A binder to this site on a VOC family protein from Actinomycetes faces a mixed chemical problem. Exposed strands place an indole and small hydrophobic groups among acidic and basic side chains, and a neighbouring helical stretch is similarly mixed. The binder has to cover the nonpolar patches without stranding the charges between them.

The target sequence is: MARLHDIVIDCARPAVTARFWAAALDGYAVAPYDDAELARLRALGIAGPEDDPTVLVEPRGVGPRLWCRLVPEPKRTRNRLHLDLVSPAPP

The starting binder, a 114-residue nanobody (VHH), is: QVQLVESGGGLVQVGGSLRLSCVVSGSTGTMILIGWYRQAPGKRREMVADIFYDGTTNYAGSVKGRFTISRDNAKKTSYLQMNNVKPEDTGVYYCRLISSGAYWGQGTQVTVSS

Predicted structure:
């Protein structure tokens, strides 16, 4: 049986969407920006977390991670939510 | 446990090409995001490129148009094709995996010589 591990949310403003879900879901918070994440922002020319095109929201305990991902130049696309499942690896 | 092993580094002449590989072993679950980072002596580690599980890619401005990241999920491998290399591309290249957790490889040295 598969377990829901990650959910990808396509959105226009990832940092805003991420804060919404962190506030709406008990036990979730926007993931802190460690050195690797700050290096990523610098490399992409992103001034700071508010402009990050991919913002992660993590559970403190068990639960799927939420990835709020920018959809560049939307053409009125249909899919705004992706589910990602993690199965136990077969032997 | 989960291990990331980079390979393909070495000496390359300015303007040349090199292909790095990152092979992932162990039970990871879905490999959500694979990234390549590099660190030159005396500098901070910087992101080079990353690739999401659906193939979406991002590149640092300094390598865009010259480097290509790809992944082969069946082989649990990411590739970084480095073309038209420059002296500033010299450094240790690290693979980073976001899956059931966050993992780093040991790094592979790339040296660009004139």
């Amino acid at each position: 049986m598969a377990r829901l591990h990650d959910i990808v949310i396509d959105c226009a403003r990832p940092a805003v969407t991420a804060r919404f879900w962190a506030a709406a879901l008990d036990g979730y918070a926007v993931a802190p920006y460690d050195d690797a994440e700050l290096a990523r922002l610098r490399a992409l020319g992103i001034a700071g977390p508010e402009d990050d095109p991919t913002v992660l929201v993590e559970p403190r305990g068990v639960g799927p991670r939420l990835w709020c991902r920018l959809v560049p130049e939307p053409k009125r696309t249909r899919n705004r939510l992706h589910l990602d499942l993690v199965s136990p690896a077969p032997p | 446990q989960v291990q990331l092993v980079e390979s393909g580094g070495g000496l390359v002449q300015v303007g040349g090409s090199l292909r790095l590989s990152c092979v992932v072993s162990g039970s990871t679950g879905t490999m959500i995001l694979i990234g390549w980072y590099r660190q030159a002596p005396g500098k901070r580690r910087e992101m080079v490129a990353d690739i999401f599980y659906d193939g979406t890619t991002n590149y640092a401005g300094s390598v865009k148009g010259r480097f290509t990241i790809s992944r082969d999920n069946a082989k649990k491998t990411s590739y970084l094709q480095m073309n038209n290399v420059k002296p500033e591309d010299t450094g240790v290249y690290y693979c980073r995996l976001i899956s059931s957790g966050a993992y780093w490889g040991q790094g592979t040295q790339v040296t660009v010589s004139s």

Residues are numbered sequentially along each chain, not by an antibody scheme. All structures and changes in binding described here are computed predictions, not measurements.

## Candidate 1: N58I

N58I underperforms the starting design in silico. In CDR2 of the binder, Asn58 rests against the target's helical Leu44. Isoleucine might seem a natural partner for leucine, but the variant cannot be placed reliably on the target. The polar amide or its unbranched shape may matter, and the starting design remains the current lead.

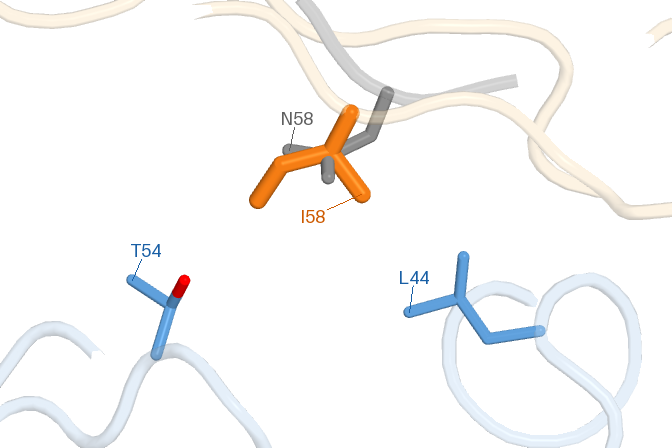
N58I is shown near target Leu44 and Thr54, with the old side chain in gray, the new one in orange and target residues in blue. Dashes in these pictures mark polar contacts in a single prediction; a bond that most other predictions lack is treated as absent in the text.

## Candidate 2: F52I

With F52I, predicted affinity is lower than for the current lead. The binder's Phe52, in CDR2, lies against Val8, Trp67 and Arg69 on the target's strands. Isoleucine keeps the hydrophobicity but lacks a flat ring, which can suit both indole and guanidinium groups. Its binding mode is uncertain.

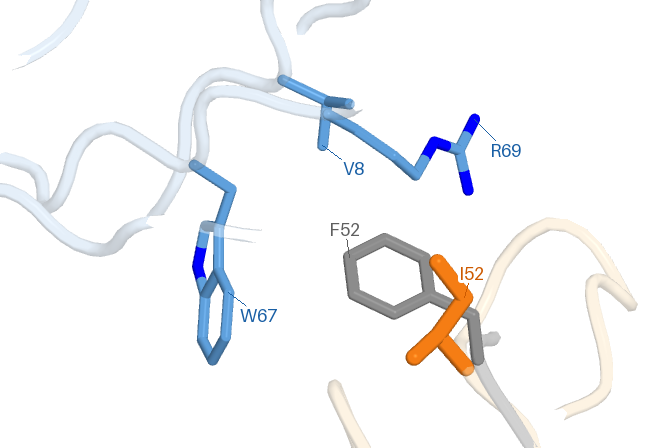
F52I is overlaid on the earlier pose beside target Val8, Trp67 and Arg69.

## Candidate 3: F52L

F52L also underperforms in silico. Leucine follows the outline of phenylalanine more closely than isoleucine does, yet it gives no dependable arrangement against target Val8, Trp67 and Arg69. Hydrophobicity alone seems insufficient here.

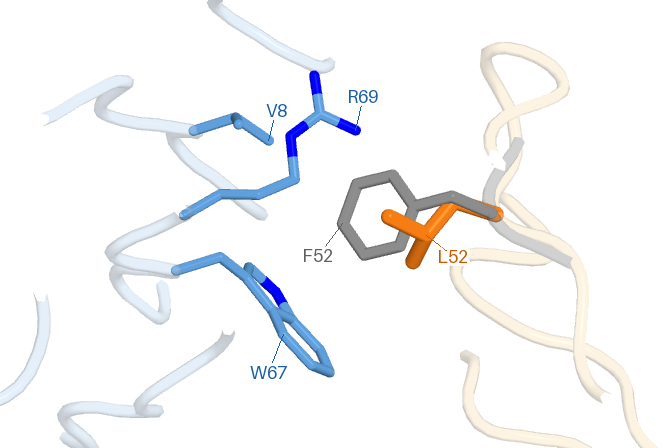
F52L is superimposed on the earlier pose with target Val8, Trp67 and Arg69.

## Candidate 4: T30K

T30K lowers predicted affinity. The binder's Thr30, in CDR1, sits against target Asp84 and hydrogen-bonds to the backbone of Leu85. Lysine could in principle pair with the aspartate, but the modelled complex is too uncertain to show this. A long, charged chain may fit poorly so close to the strand.

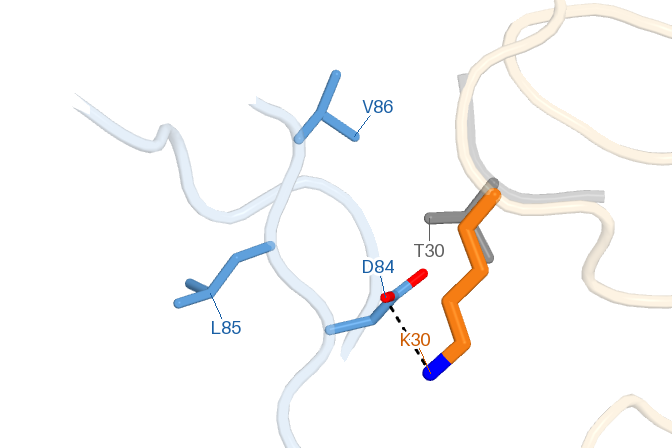
T30K appears beside target Asp84, Leu85 and Val86.

## Candidate 5: F52K

The F52K variant underperforms the current lead in silico and has no well-defined placement. It removes the ring that meets target Val8, Trp67 and Arg69. It would also bring a positive charge near that arginine, a possible additional cost.

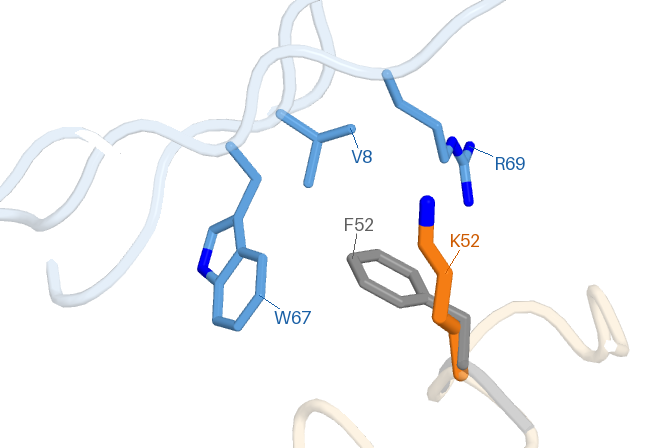
F52K is laid onto the earlier pose near target Val8, Trp67 and Arg69.

## Candidate 6: Y59R

Y59R leaves predicted affinity essentially unchanged. Tyr59 in the binder's CDR2 only grazes target Ala43 and Leu44, and arginine only grazes Leu44. Neither side chain does much at the interface, and the mutation is not kept.

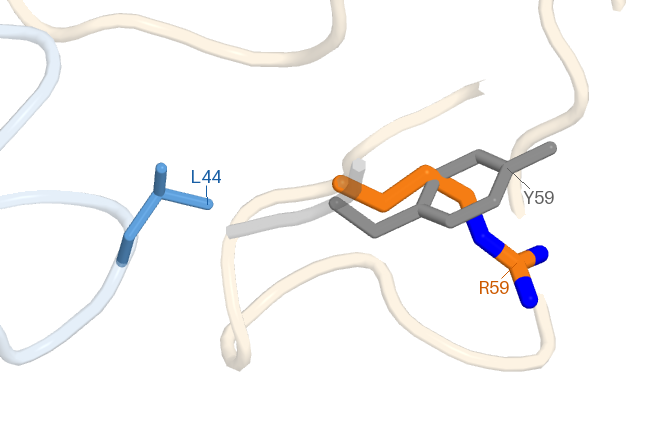
Y59R is shown with target Leu44.

## Candidate 7: I32L

Predicted affinity falls with I32L. The binder's Ile32, in CDR1, nestles against Asp6, Trp67 and Asp84 on the target's strands, whereas the leucine variant has no trustworthy pose. These residues are isomers, which suggests that the position of the branch matters. The starting design is still the current lead.

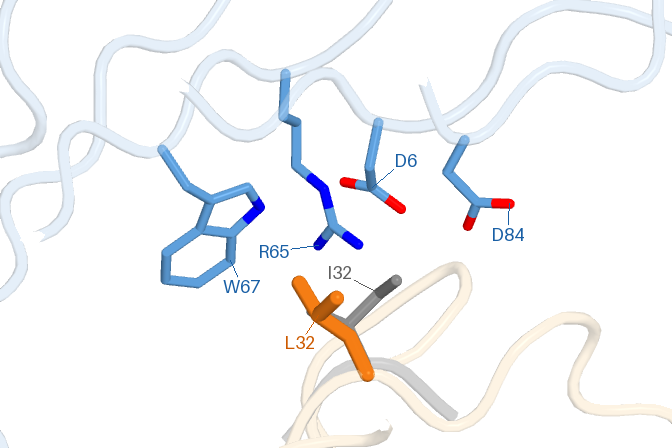
I32L is drawn among target Asp6, Arg65, Trp67 and Asp84.

## Candidate 8: S99N

S99N outperforms the current lead in silico and replaces it. Ser99, in the binder's CDR3, hydrogen-bonds to target Arg65 through its backbone. Asn99 both hydrogen-bonds to the arginine and lies against it, and an amide oxygen is a suitable acceptor for a guanidinium group.

The wider interface also shifts. Binder Leu33 meets target Trp67 and binder Phe52 meets target Thr54, while binder Arg96 approaches the like-charged target Arg40. Framework Tyr37 loses its contacts with target Ala36 and Ala39. The gain may therefore reflect repositioning as well as the local change.

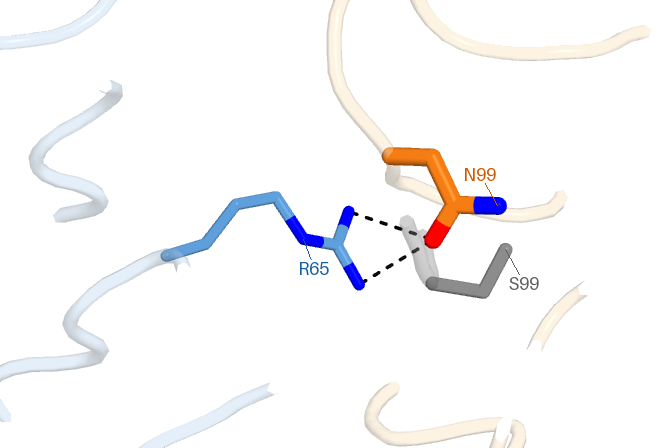
S99N is shown with target Arg65, the old binder overlaid on the new pose.

## Candidate 9: D50E

Adding D50E makes predicted affinity much higher. Asp50 in the binder's CDR2 scarcely reaches the target's helical Arg40, whereas Glu50 forms a salt bridge with it. The extra methylene plausibly carries the same charge into range.

Binder Arg96 no longer crowds Arg40, and binder Ile98 now rests against that target residue. Binder Tyr37 regains its contact and hydrogen bond with target Ala36. At target Arg65, the backbone hydrogen bond from Ile98 and the packing by Asn99 are lost. The current lead now carries S99N and D50E.

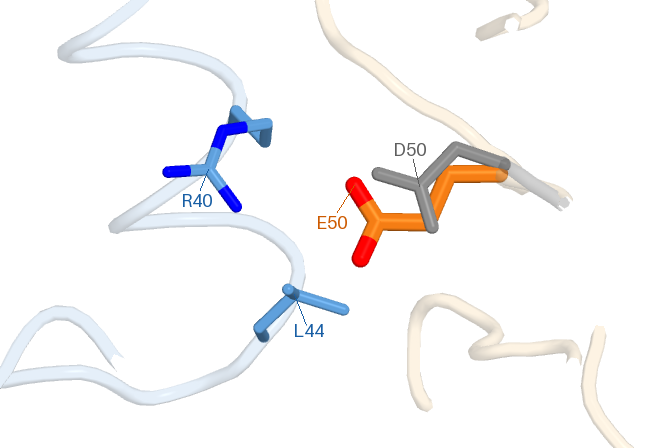
D50E appears with target Arg40 and Leu44.

## Candidate 10: I32H

I32H underperforms this lead in silico. Binder Ile32 now contacts target Asp6, Val8 and Trp67. Histidine keeps Asp6 and Trp67 but loses Val8, and the hydrogen bond from binder Thr56 to target Arg69 disappears. A flat, polar ring probably fills this partly hydrophobic spot less well.

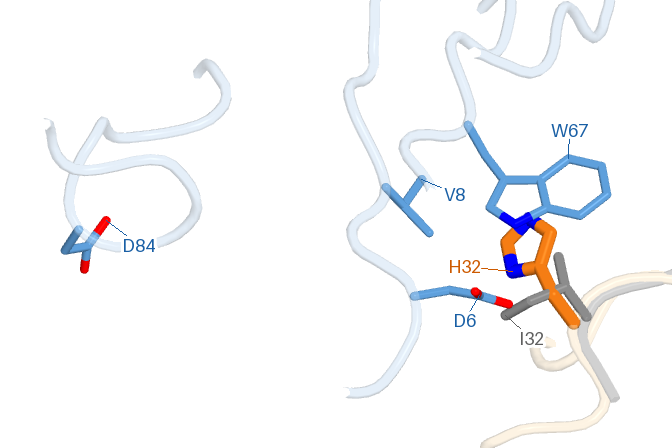
I32H is shown among target Asp6, Val8, Trp67 and Asp84.

## Candidate 11: L33P

With L33P, predicted affinity is far lower. Leu33 in the binder's CDR1 leans on target Trp67, and the proline variant cannot be docked with any certainty. Proline shortens the side chain, removes a backbone NH and restricts the chain, so it may disturb both the contact and the local fold.

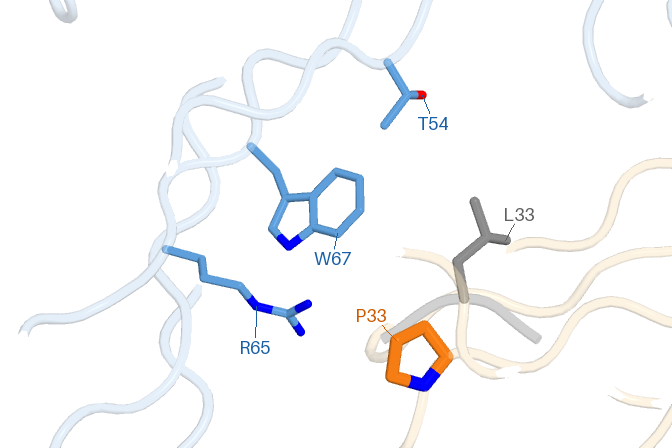
L33P is drawn near target Thr54, Arg65 and Trp67.

## Candidate 12: I32Y

I32Y underperforms by a wide margin in silico. Tyrosine retains the contacts of Ile32 with target Val8 and Trp67 but gives up Asp6, while binder Glu50 settles against target Arg40. These modest changes do not explain the size of the drop, although the ring may be too bulky.

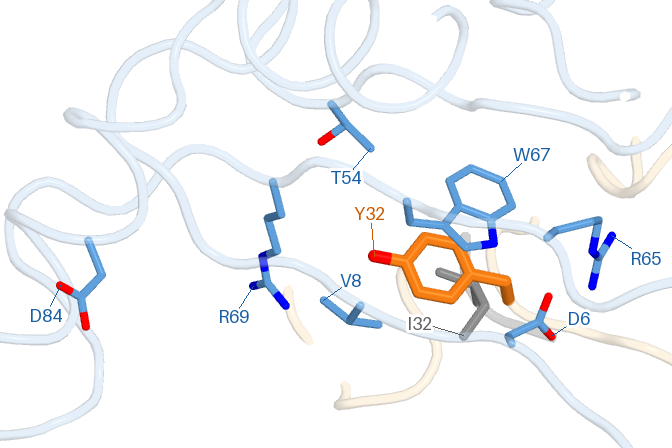
I32Y is shown with surrounding target residues, including Asp6, Val8, Trp67 and Asp84.

## Candidate 13: I32K

Predicted affinity is much lower for I32K, and its binding mode is unresolved. Target Asp6 offers a possible charge partner, but lysine replaces the compact group that also covers Val8 and Trp67. Together, the mutations at binder position 32 suggest a requirement for isoleucine's particular shape as well as its nonpolar character.

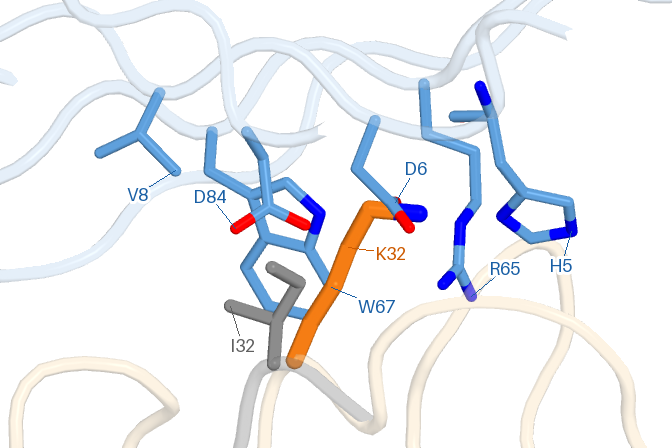
I32K is overlaid on the earlier pose near target His5, Asp6, Val8, Arg65, Trp67 and Asp84.

## Candidate 14: T28P

T28P performs on a par with the current lead in silico. Threonine and proline at this CDR1 position both merely brush target His5. This peripheral site appears to tolerate a constrained backbone without profiting from it, and Thr28 stays.

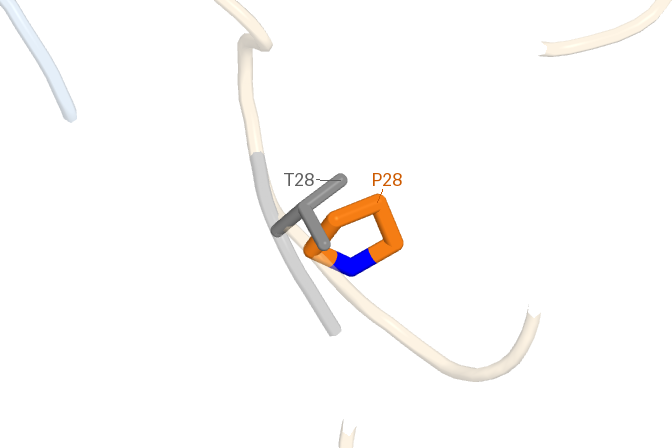
T28P is shown with no target residue close enough to draw.

## Candidate 15: S100T

S100T makes no appreciable difference to predicted affinity. Ser100 in the binder's CDR3 touches target Ala31 and hydrogen-bonds to Glu58, while Thr100 only skims target Arg65. The serine's contacts seem dispensable in this setting, but the mutation is not carried forward.

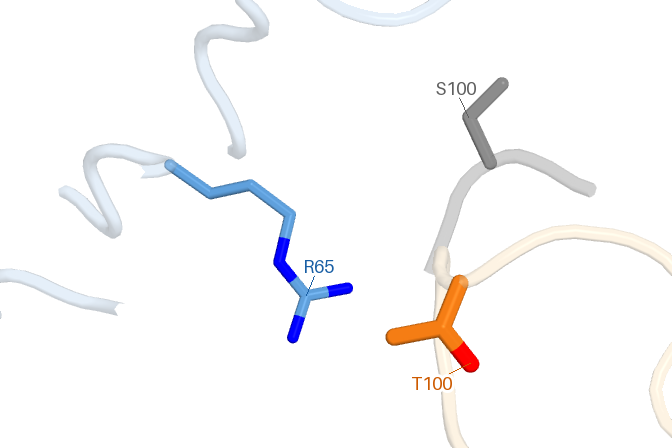
S100T appears with target Arg65, the old binder superimposed on the new pose.

## Candidate 16: Y59W

The Y59W variant underperforms in silico. Like tyrosine, tryptophan makes only marginal contact with target Ala43 and Leu44. The contacts do not account for the loss, and the current lead is unchanged.

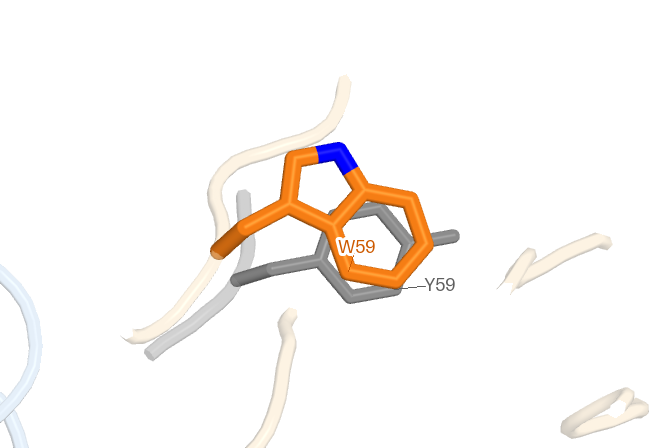
Y59W is shown without target residues, as none is near enough to draw.

## Candidate 17: I98P

I98P raises predicted affinity. In the binder's CDR3, Ile98 lies against target Arg40. Pro98 instead sits against target Trp67 and hydrogen-bonds through its backbone to Arg65, and binder Ser100 gains a backbone hydrogen bond to target Glu58. Proline rings pair well with indoles, and the constraint may hold the loop toward the strands.

The gain comes despite the loss of the Glu50 salt bridge to target Arg40 and the Tyr37 hydrogen bond to target Ala36. I98P joins S99N and D50E in the current lead.

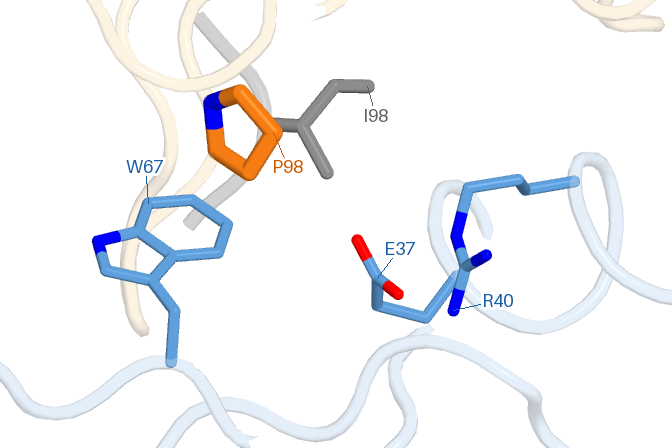
I98P is drawn with target Glu37, Arg40 and Trp67.

## Candidate 18: T30H

Predicted affinity stays about level with T30H. Binder Thr30 now hydrogen-bonds to target Asp84 through both backbone and side chain, whereas His30 makes no persistent target contact. Those bonds may contribute little overall, so the earlier lysine result could reflect that residue's charge or length, or the different background. Thr30 is retained.

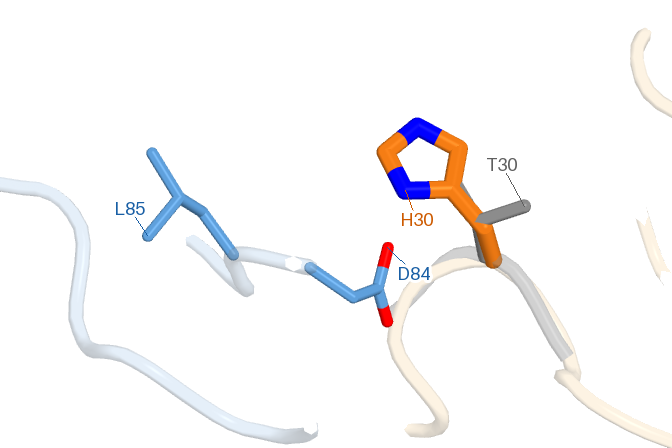
T30H is shown beside target Asp84 and Leu85.

## Candidate 19: F52N

F52N underperforms the current lead in silico. Binder Phe52 here rests against target Thr54 and Arg69, while the smaller asparagine hardly reaches Arg69. As with isoleucine, leucine and lysine, the result is consistent with a need for a broad aromatic face.

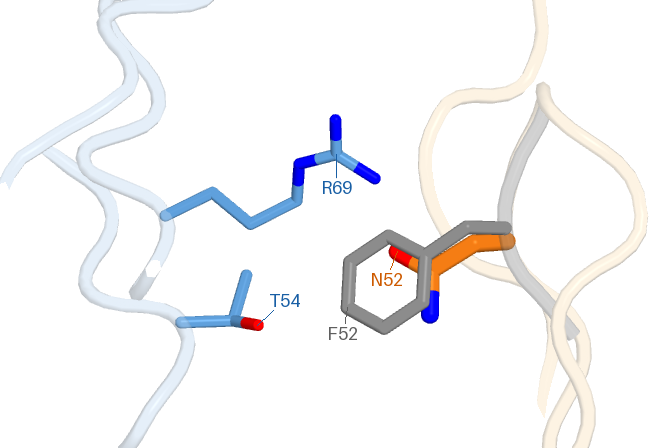
F52N appears with target Thr54 and Arg69.

## The final design and what the target favors

The best design overall is candidate 17, carrying D50E, I98P and S99N. Its predicted affinity is far higher than that of the starting nanobody, and its interface is modelled with moderate confidence.

Its sequence is: QVQLVESGGGLVQVGGSLRLSCVVSGSTGTMILIGWYRQAPGKRREMVAEIFYDGTTNYAGSVKGRFTISRDNAKKTSYLQMNNVKPEDTGVYYCRLPNSGAYWGQGTQVTVSS

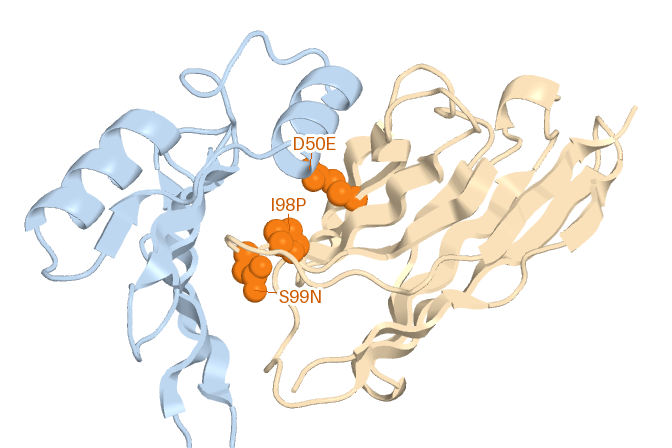
The final complex shows the target in pale blue and the binder in pale orange, with side chains that differ from the start as orange spheres.

The predictions favor close nonpolar coverage of the target's strands around Trp67, supplied by binder Ile32, Leu33 and Pro98. Position 32, which also meets target Asp6 and Val8, prefers a compact, β-branched hydrophobe. Position 52 prefers phenylalanine against target Thr54 and Arg69, although no other aromatic residue is tested there.

Around this core, the predictions favor glutamate over aspartate at binder position 50 and asparagine over serine at 99. Their initial bonds to target Arg40 and Arg65 are not among the final contacts, so neither bond can be called essential. The final model has salt bridges from binder Asp54 to target Arg69 and from binder Arg96 to target Glu37. Framework Tyr37, Met47, Ala60 and Trp104 cover the helical stretch. These salt-bridging and framework residues are not tested by mutation.

Binder positions 28 and 100 tolerate the changes tried, as do position 30 with histidine and position 59 with arginine. The predictions argue against replacing Ile32 with leucine, a ring or lysine, and against aliphatic or polar replacements for Phe52. They also disfavor proline at 33, lysine at 30, isoleucine at 58 and tryptophan at 59.